# A nanobody against a DUF4843 domain-containing protein

The target was a DUF4843 domain-containing protein from Bacteroidales: MKKMTIILSFLTCVLLSSTCEKDKDKHDLIMFTNNSSELIYVRGSWEYPDTAINFSNPALAGDFYKVAANTSDDPLRLQDTYEGRFEQFEKVMVFVFDAQVLETTPWDTVKAKYLVLKRYDLSLQDLESMNWTITYP

The starting nanobody, numbered sequentially rather than by an antibody scheme: EVQLVESGGGLVQPGGSLRLSCAASGYINNDYIMGWYRQAPGKGREFVAAIIFVDRISYADSVKGRFTISRDNSKNTVYLQMNSLRAEDTAVYYCAADNPFRRDYLYWGQGTQVTVSS

Here is the predicted structure of the unmutated complex.
């Protein structure tokens, strides 16, 4: 279980020199709960306010972006923290795609027709209010 | 910009082994999804294996148990260990890199030929 610790606790970790627990109040992931009956792909982006699909097809990355029907997963995990990223970015965008569409439709068509089931545009405050969990739909 | 160079391909008999390397010219950190794809003559490019971070790995069903992907960030390199090779593994193998949160295009290497033949 990861634990986020405030700056003062970081000072006590310096004596260990190798690793410190993350701050208790900091988050490196957003849980994604798929309450639908469909397999979906979930992909994050820091390009807000540019809402275009400017990334590669999520289906090309094996299972990393998949969230199965009626399950939860963490396709939005970072190496660092969302709090740190929000120092530079206003919102994270989270795109939801139907898996059948992504697996059978040319990517240029998906982009041009904007075949997105849902997009969340989330600030740090939004994520705090959602307890760091997105529930789709 | 990331440039990827594959190496380690060649001719091998069925049941043999090869180790592919993918050297990157830019910094690739654990945030990049690094993957291997292959394309046989007359077929589309298919997913083989991918790794993100040090511990999240995905394999195509056709290679599970035979192929192992790994990365060495100190060498900026991703590997594909291919064991128990079969004729149907014959293809050009491509390394690819994708940043899962940015607008970077999917980067591809030039490919390395793997031929499994007696």
């Amino acid at each position: 279980m990861k634990k986020m610790t405030i700056i003062l606790s970081f000072l006590t970790c310096v004596l260990l020199s190798s690793t410190c627990e993350k701050d208790k109040d900091k988050h490196d992931l957003i849980m994604f709960t798929n309450n639908s009956s469909e397999l979906i792909y979930v992909r994050g982006s820091w390009e807000y306010p540019d809402t275009a699909i400017n990334f590669s097809n999520p289906a090309l990355a094996g299972d990393f972006y998949k969230v199965a029907a009626n399950t939860s997963d963490d396709p939005l995990r970072l190496q660092d923290t969302y709090e740190g990223r929000f120092e530079q970015f206003e919102k994270v965008m989270v795109f939801v795609f139907d898996a059948q569409v992504l697996e059978t439709t040319p990517w240029d068509t998906v982009k041009a027709k904007y075949l997105v089931l849902k997009r969340y545009d989330l600030s740090l405050q939004d994520l705090e209010s959602m307890n760091w969990t997105i529930t789709y739909p | 910009e990331v440039q990827l160079v594959e190496s380690g391909g060649g001719l091998v008999q069925p049941g043999g082994s090869l180790r592919l390397s993918c050297a990157a010219s830019g910094y690739i950190n654990n945030d990049y999804i690094m993957g291997w794809y292959r394309q046989a003559p007359g077929k589309g490019r298919e997913f083989v294996a991918a790794i993100i971070f040090v511990d999240r790995i995905s394999y195509a069903d056709s290679v599970k148990g035979r192929f192992t992907i790994s990365r060495d960030n100190s060498k900026n390199t991703v590997y594909l260990q291919m064991n128990s090779l079969r004729a149907e593994d014959t293809a050009v193998y491509y390394c690819a890199a994708d940043n899962p949160f940015r607008r970077d295009y999917l980067y591809w290497g030039q490919g390395t030929q793997v031929t499994v033949s007696s």

All structures and binding effects here are computed estimates that only experiments could confirm.

## CDR3 and the CDR2 strand

Predicted binding by the first design, D to G at position 104, far surpassed that of the starting nanobody. The aspartate had made no stable contact, whereas the glycine formed a backbone-to-backbone hydrogen bond with target N54. Binder Y105 also settled against the target's N54 and F55, and binder S58 against its F64. Glycine's flexibility probably let the loop lie closer. This design became the template.

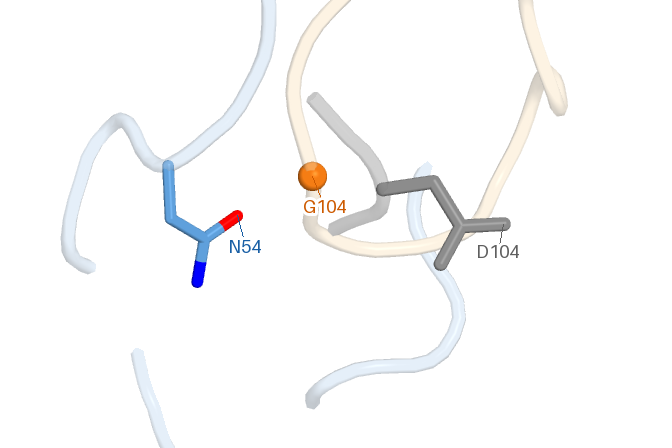
D to G at position 104 beside target N54, with the old side chain in gray, the new residue in orange and the target in blue. Here and below, any dashes link polar atoms that lie close in one sampled model; only those that persist from model to model count as bonds in the text.

The modelling estimated that I to V at position 51, S to T at 58 and L to E at 106 together greatly diminished binding. Binder I51 had only grazed the target, but S58 had hydrogen-bonded to its D63 backbone and packed on F64, while L106 lay against its S56 and L60. The mutant could not be placed reliably, leaving the cause open.

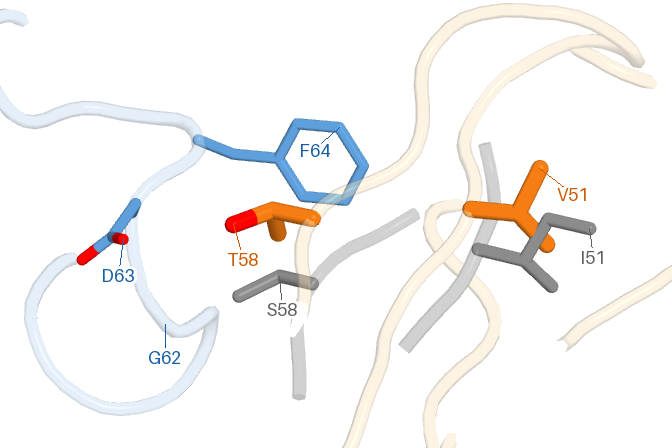
S to T at position 58 and I to V at 51, near target G62, D63 and F64.

With I to D at position 52 and F to W at 101, predicted binding weakened. The tryptophan occupied much the same pocket as the phenylalanine, among target G44, W46, L76, L78 and V92, trading S45 for Y82. Position 52 still touched target F64, but now set a charge against an aromatic ring. That was a plausible cost, though not an isolated one.

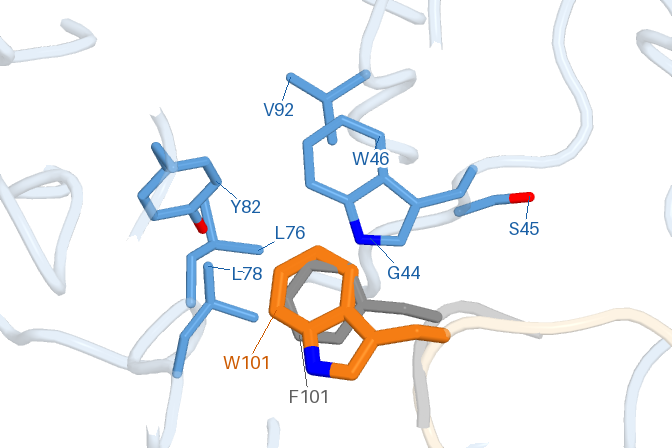
F to W at position 101 among target G44, W46, L76, L78 and Y82.

## The CDR3 tip, around target W46 and E47

The expectation for N to G at position 30, F to W at 101 and R to S at 103 was much weaker binding. Position 30 all but left target Q79, the tryptophan reached only W46 and L78 in the pocket, and position 103 lost its salt bridges to target E47 and D50. Binder R102 and Y105 also shed contacts, suggesting that the whole loop had loosened.

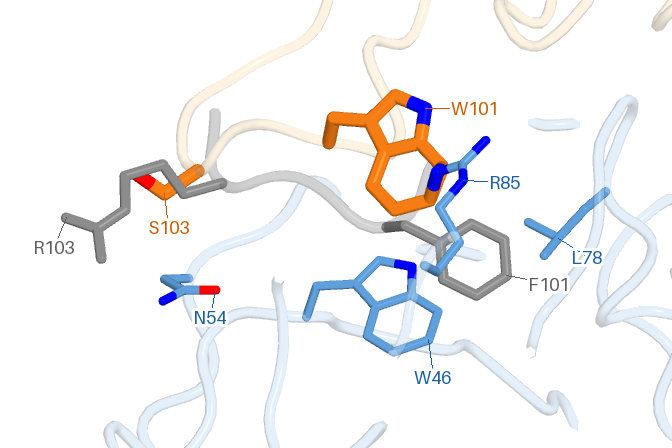
F to W at position 101 and R to S at 103 near target W46, N54 and L78, with the old binder laid onto the new pose.

Computed binding with R to S at position 103 and Y to S at 105 trailed far behind the template's. S103 hydrogen-bonded to target E47 but could not replace the salt bridges. S105 gave up the tyrosine's packing on target N54, F55 and S56 and its hydrogen bond to K111. Binder R102 also lost its hold on target R43, W46 and E47.

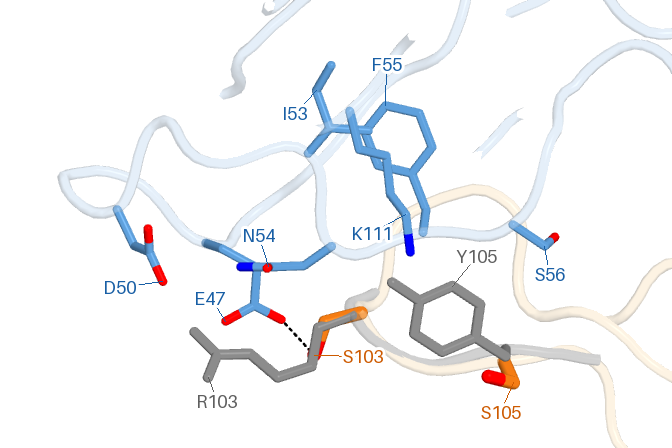
R to S at position 103 and Y to S at 105, with target E47, D50, N54, F55 and K111.

R to S at position 103 alone was estimated to diminish binding sharply. The backbone hydrogen bond to target E47 survived, but the salt bridges went, and binder R102 lost the same contacts again. In this template, the arginine apparently steadied its neighbour as well as pairing with the target's acidic residues.

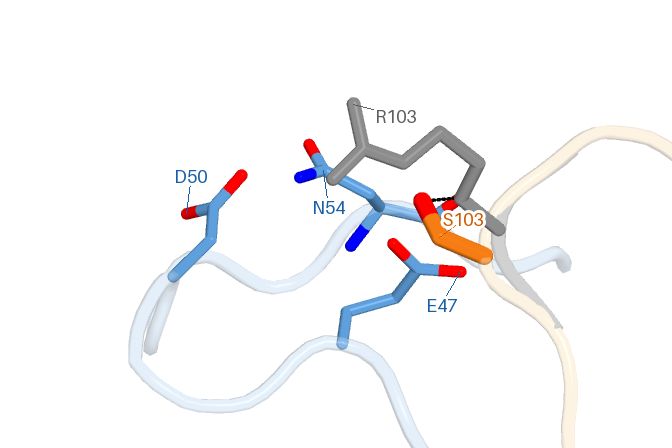
R to S at position 103 beside target E47, D50 and N54.

With I to T at position 57, P to A at 100 and R to S at 103, predicted binding improved. Position 57 scarcely reached target F64 either way. Where the proline had packed on target Y65, the alanine made backbone hydrogen bonds to R43 and Y65. S103 hydrogen-bonded to target E47, and this time binder R102 kept its contacts. Removing the proline may have let the loop accommodate serine, although the threonine's contribution was not separated. All three mutations entered the template.

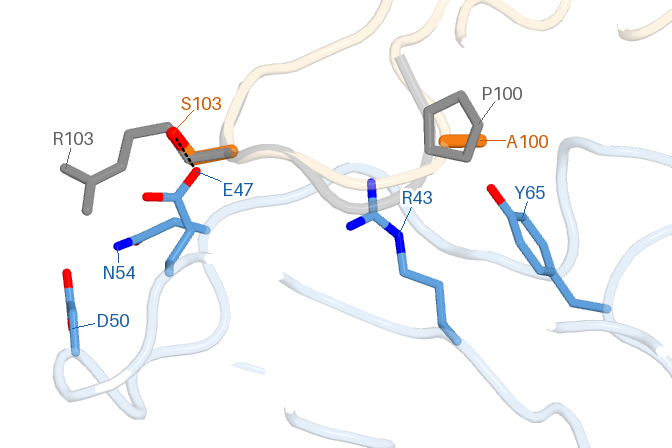
R to S at position 103 and P to A at 100, with target R43, E47, N54 and Y65.

The prediction for F to W at position 101 with L to P at 106 was stronger binding. In this template the phenylalanine packed only on target W46 and L78; the larger indole also reached G44, L76 and Y82. P106 kept its packing on target S56, though not its hydrogen bond there or its contact with L60, and binder D98 gained a hydrogen bond to S56. A fuller pocket or a stiffer loop could explain the gain. Both mutations were carried forward.

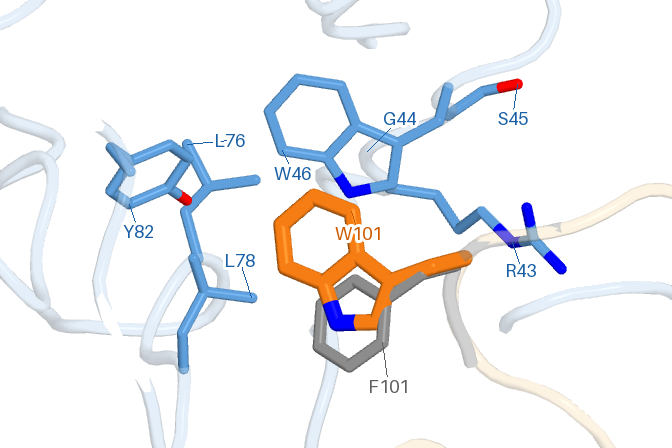
F to W at position 101 among target G44, W46, L76, L78 and Y82.

## CDR2 and the sides of the CDR3 loop

Modelled binding by the variant with F to L at position 53 resembled that of the template. Leucine covered the same target residues, R77, L78 and Q79, so hydrophobic bulk seemed sufficient without a ring. The template kept phenylalanine.

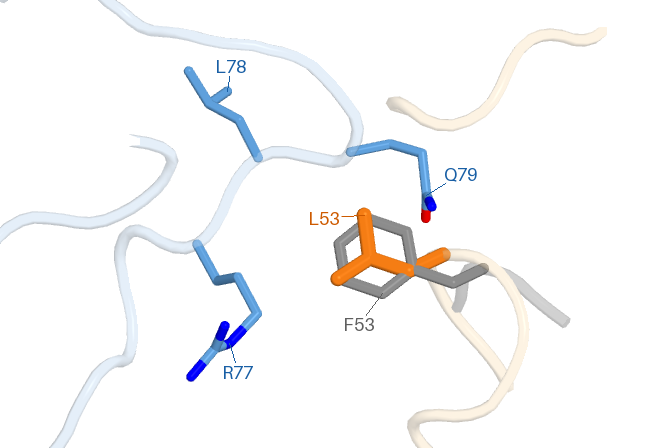
F to L at position 53 against target R77, L78 and Q79.

R to Y at position 102 with Y to S at 105 was estimated to make little difference to binding. Y102 preserved the backbone hydrogen bond to target R43 and the packing on W46 and F89, and rested against E47 in place of the salt bridge. S105 had no lasting contact. Neither the charge nor the ring at 105 appeared essential here, although the mutations could have offset each other. Neither was kept.

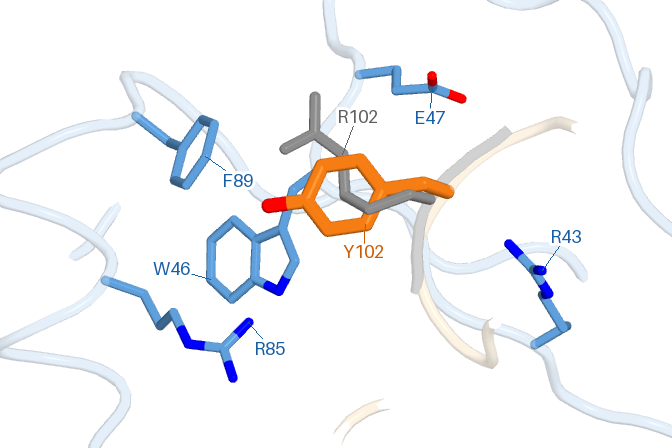
R to Y at position 102, with target R43, W46, E47 and F89.

With F to V at position 53, R to Y at 56 and D to W at 98, predicted binding weakened greatly. Valine retained only target Q79, and Y56 lost the arginine's salt bridge and hydrogen bond to target D74. W98 exchanged a hydrogen bond to target S56 for packing on L60 and A61. The pose shifted and binder Y105 lost its packing, so no single mutation could be blamed.

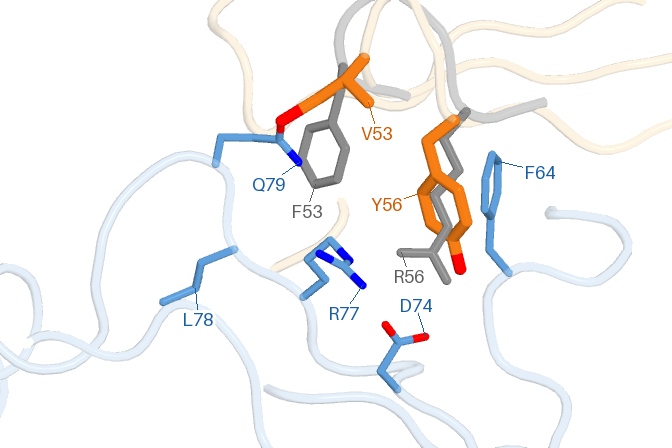
R to Y at position 56 and F to V at 53, with target F64, D74, R77, L78 and Q79.

Reverting S to R at position 103 was expected to leave binding about the same. The arginine regained a salt bridge to target D50, but not to E47, and the serine's side-chain hydrogen bond to E47 disappeared. This looked like an even trade in the remodelled loop, and serine stayed.

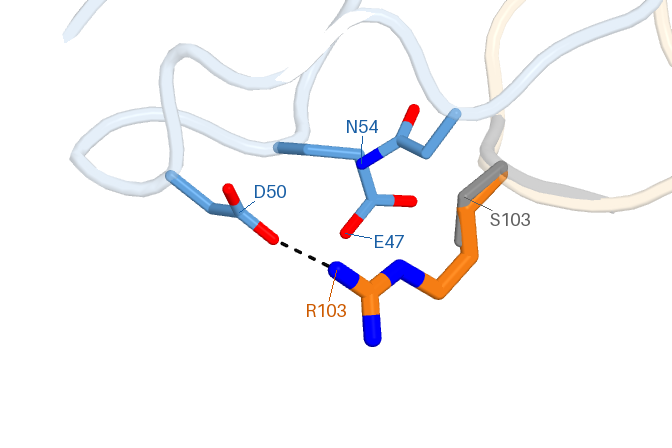
S to R at position 103 beside target E47, D50 and N54.

Computed binding with T to P at position 57 was close to the template's. Both residues merely brushed target F64, consistent with a peripheral position. Threonine was retained.

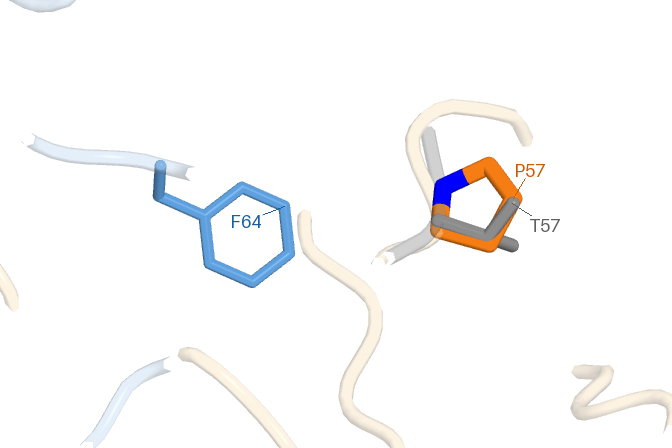
T to P at position 57 near target F64.

## The W46 pocket and its surroundings

The modelling estimated that N to G at position 30, F to P at 53 and W to F at 101 greatly diminished binding. Glycine again nearly lost target Q79, proline gave up R77 and L78, and phenylalanine stayed in the pocket but missed Y82. Binder A50 and S58 also came off target F64. Since phenylalanine had served in earlier templates, I suspected positions 30 and 53 more.

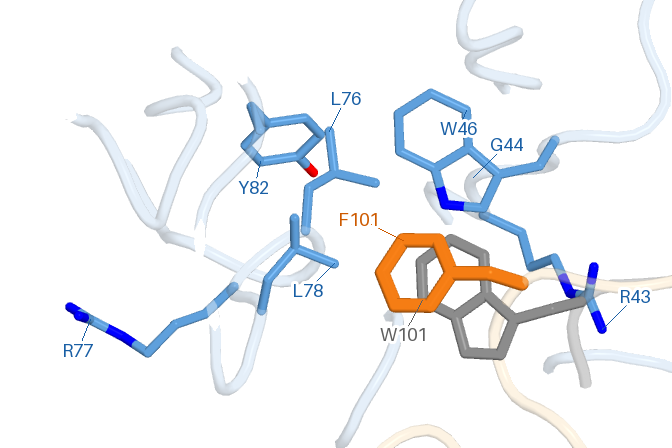
W to F at position 101 among target G44, W46, L76, L78 and Y82.

With Y to K at position 105, predicted binding held roughly steady. Lysine made no persistent contact, abandoning the tyrosine's packing on target N54, F55 and S56 and its hydrogen bond to K111. The contacts did not explain this tolerance. The template kept tyrosine.

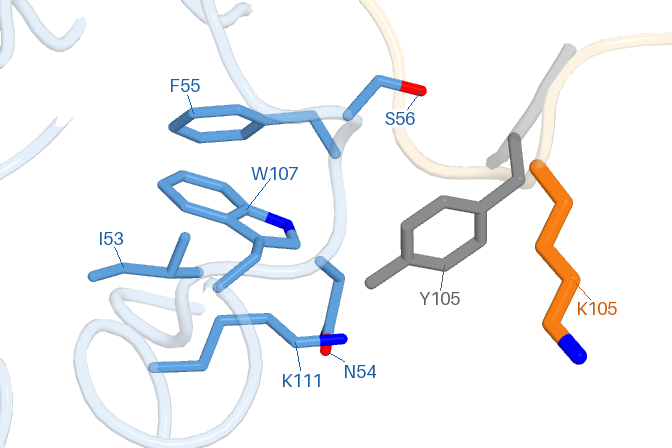
Y to K at position 105, with target N54, F55, S56 and K111.

The expectation for W to H at position 101, R to H at 102 and Y to F at 105 was far weaker binding. H101 lost both the pocket packing and the backbone hydrogen bond with target W46, H102 retained only F89, and F105 hardly reached N54. Given the tolerance at 105, the histidines were the likelier cause, particularly a smaller, polar ring facing a hydrophobic pocket.

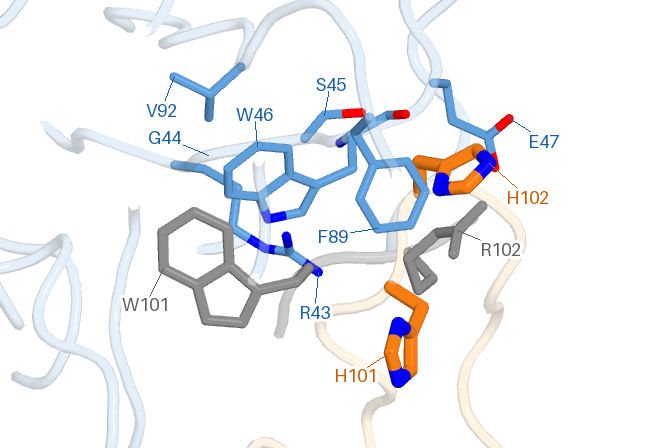
W to H at position 101 and R to H at 102, with target R43, G44, W46, E47 and F89.

## CDR1

Predicted binding with D to Y at position 31 and I to F at 33 fell far short of the template's. Y31 packed on target L78, Q79 and R85 and hydrogen-bonded to Q79 and D80, but sacrificed the salt bridge to R85. F33 kept target F64 and swapped Y65 for A61. The added contacts evidently did not compensate, perhaps because of the lost charge pair or the bulkier rings.

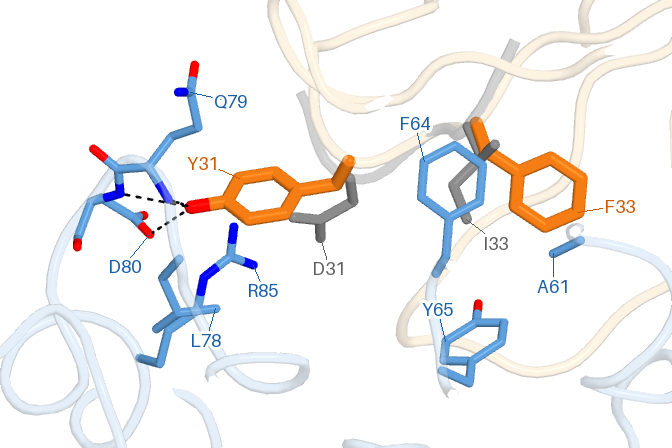
D to Y at position 31 and I to F at 33, with target A61, F64, Y65, Q79, D80 and R85.

## What the target wants from a binder

The best design, predicted to bind far better than the start and with a confidently modelled interface, carried I to T at position 57, P to A at 100, F to W at 101, R to S at 103, D to G at 104 and L to P at 106.

Its sequence: EVQLVESGGGLVQPGGSLRLSCAASGYINNDYIMGWYRQAPGKGREFVAAIIFVDRTSYADSVKGRFTISRDNSKNTVYLQMNSLRAEDTAVYYCAADNAWRSGYPYWGQGTQVTVSS

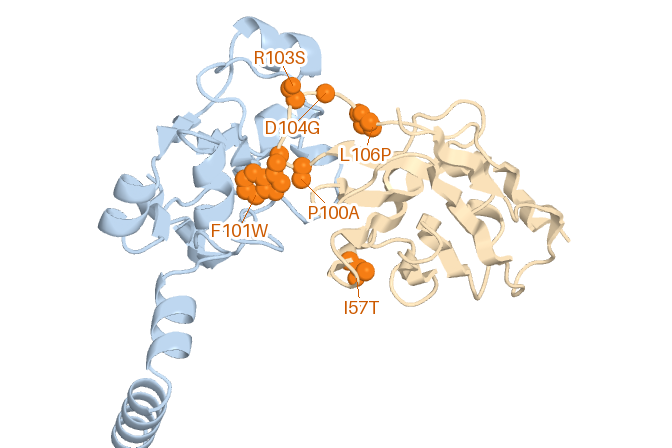
The final complex, with the target pale blue, the binder pale orange and the side chains that differ from the start as orange spheres.

The predictions favored a CDR3 that hydrogen-bonded through its backbone to target R43, W46, E47 and N54, with glycine at 104 the clearest single gain. Position 101 suited a large hydrophobic aromatic in the pocket lined by target W46, L76 and L78, and 102 an arginine or tyrosine spanning target W46 and F89. Position 103 favored arginine until positions 57 and 100 changed, after which serine also served.

Outside CDR3, the favored designs kept binder I33, I52 and S58 against target F64, phenylalanine or leucine at 53, N30 on target Q79, and salt bridges from D31 to target R85 and R56 to target D74. Positions 57 and 105 were tolerant. The changes to avoid, inferred from combined mutations, were glycine at 30, large rings at 31 and 33, a charge at 52, small residues at 53 and histidines at 101 and 102.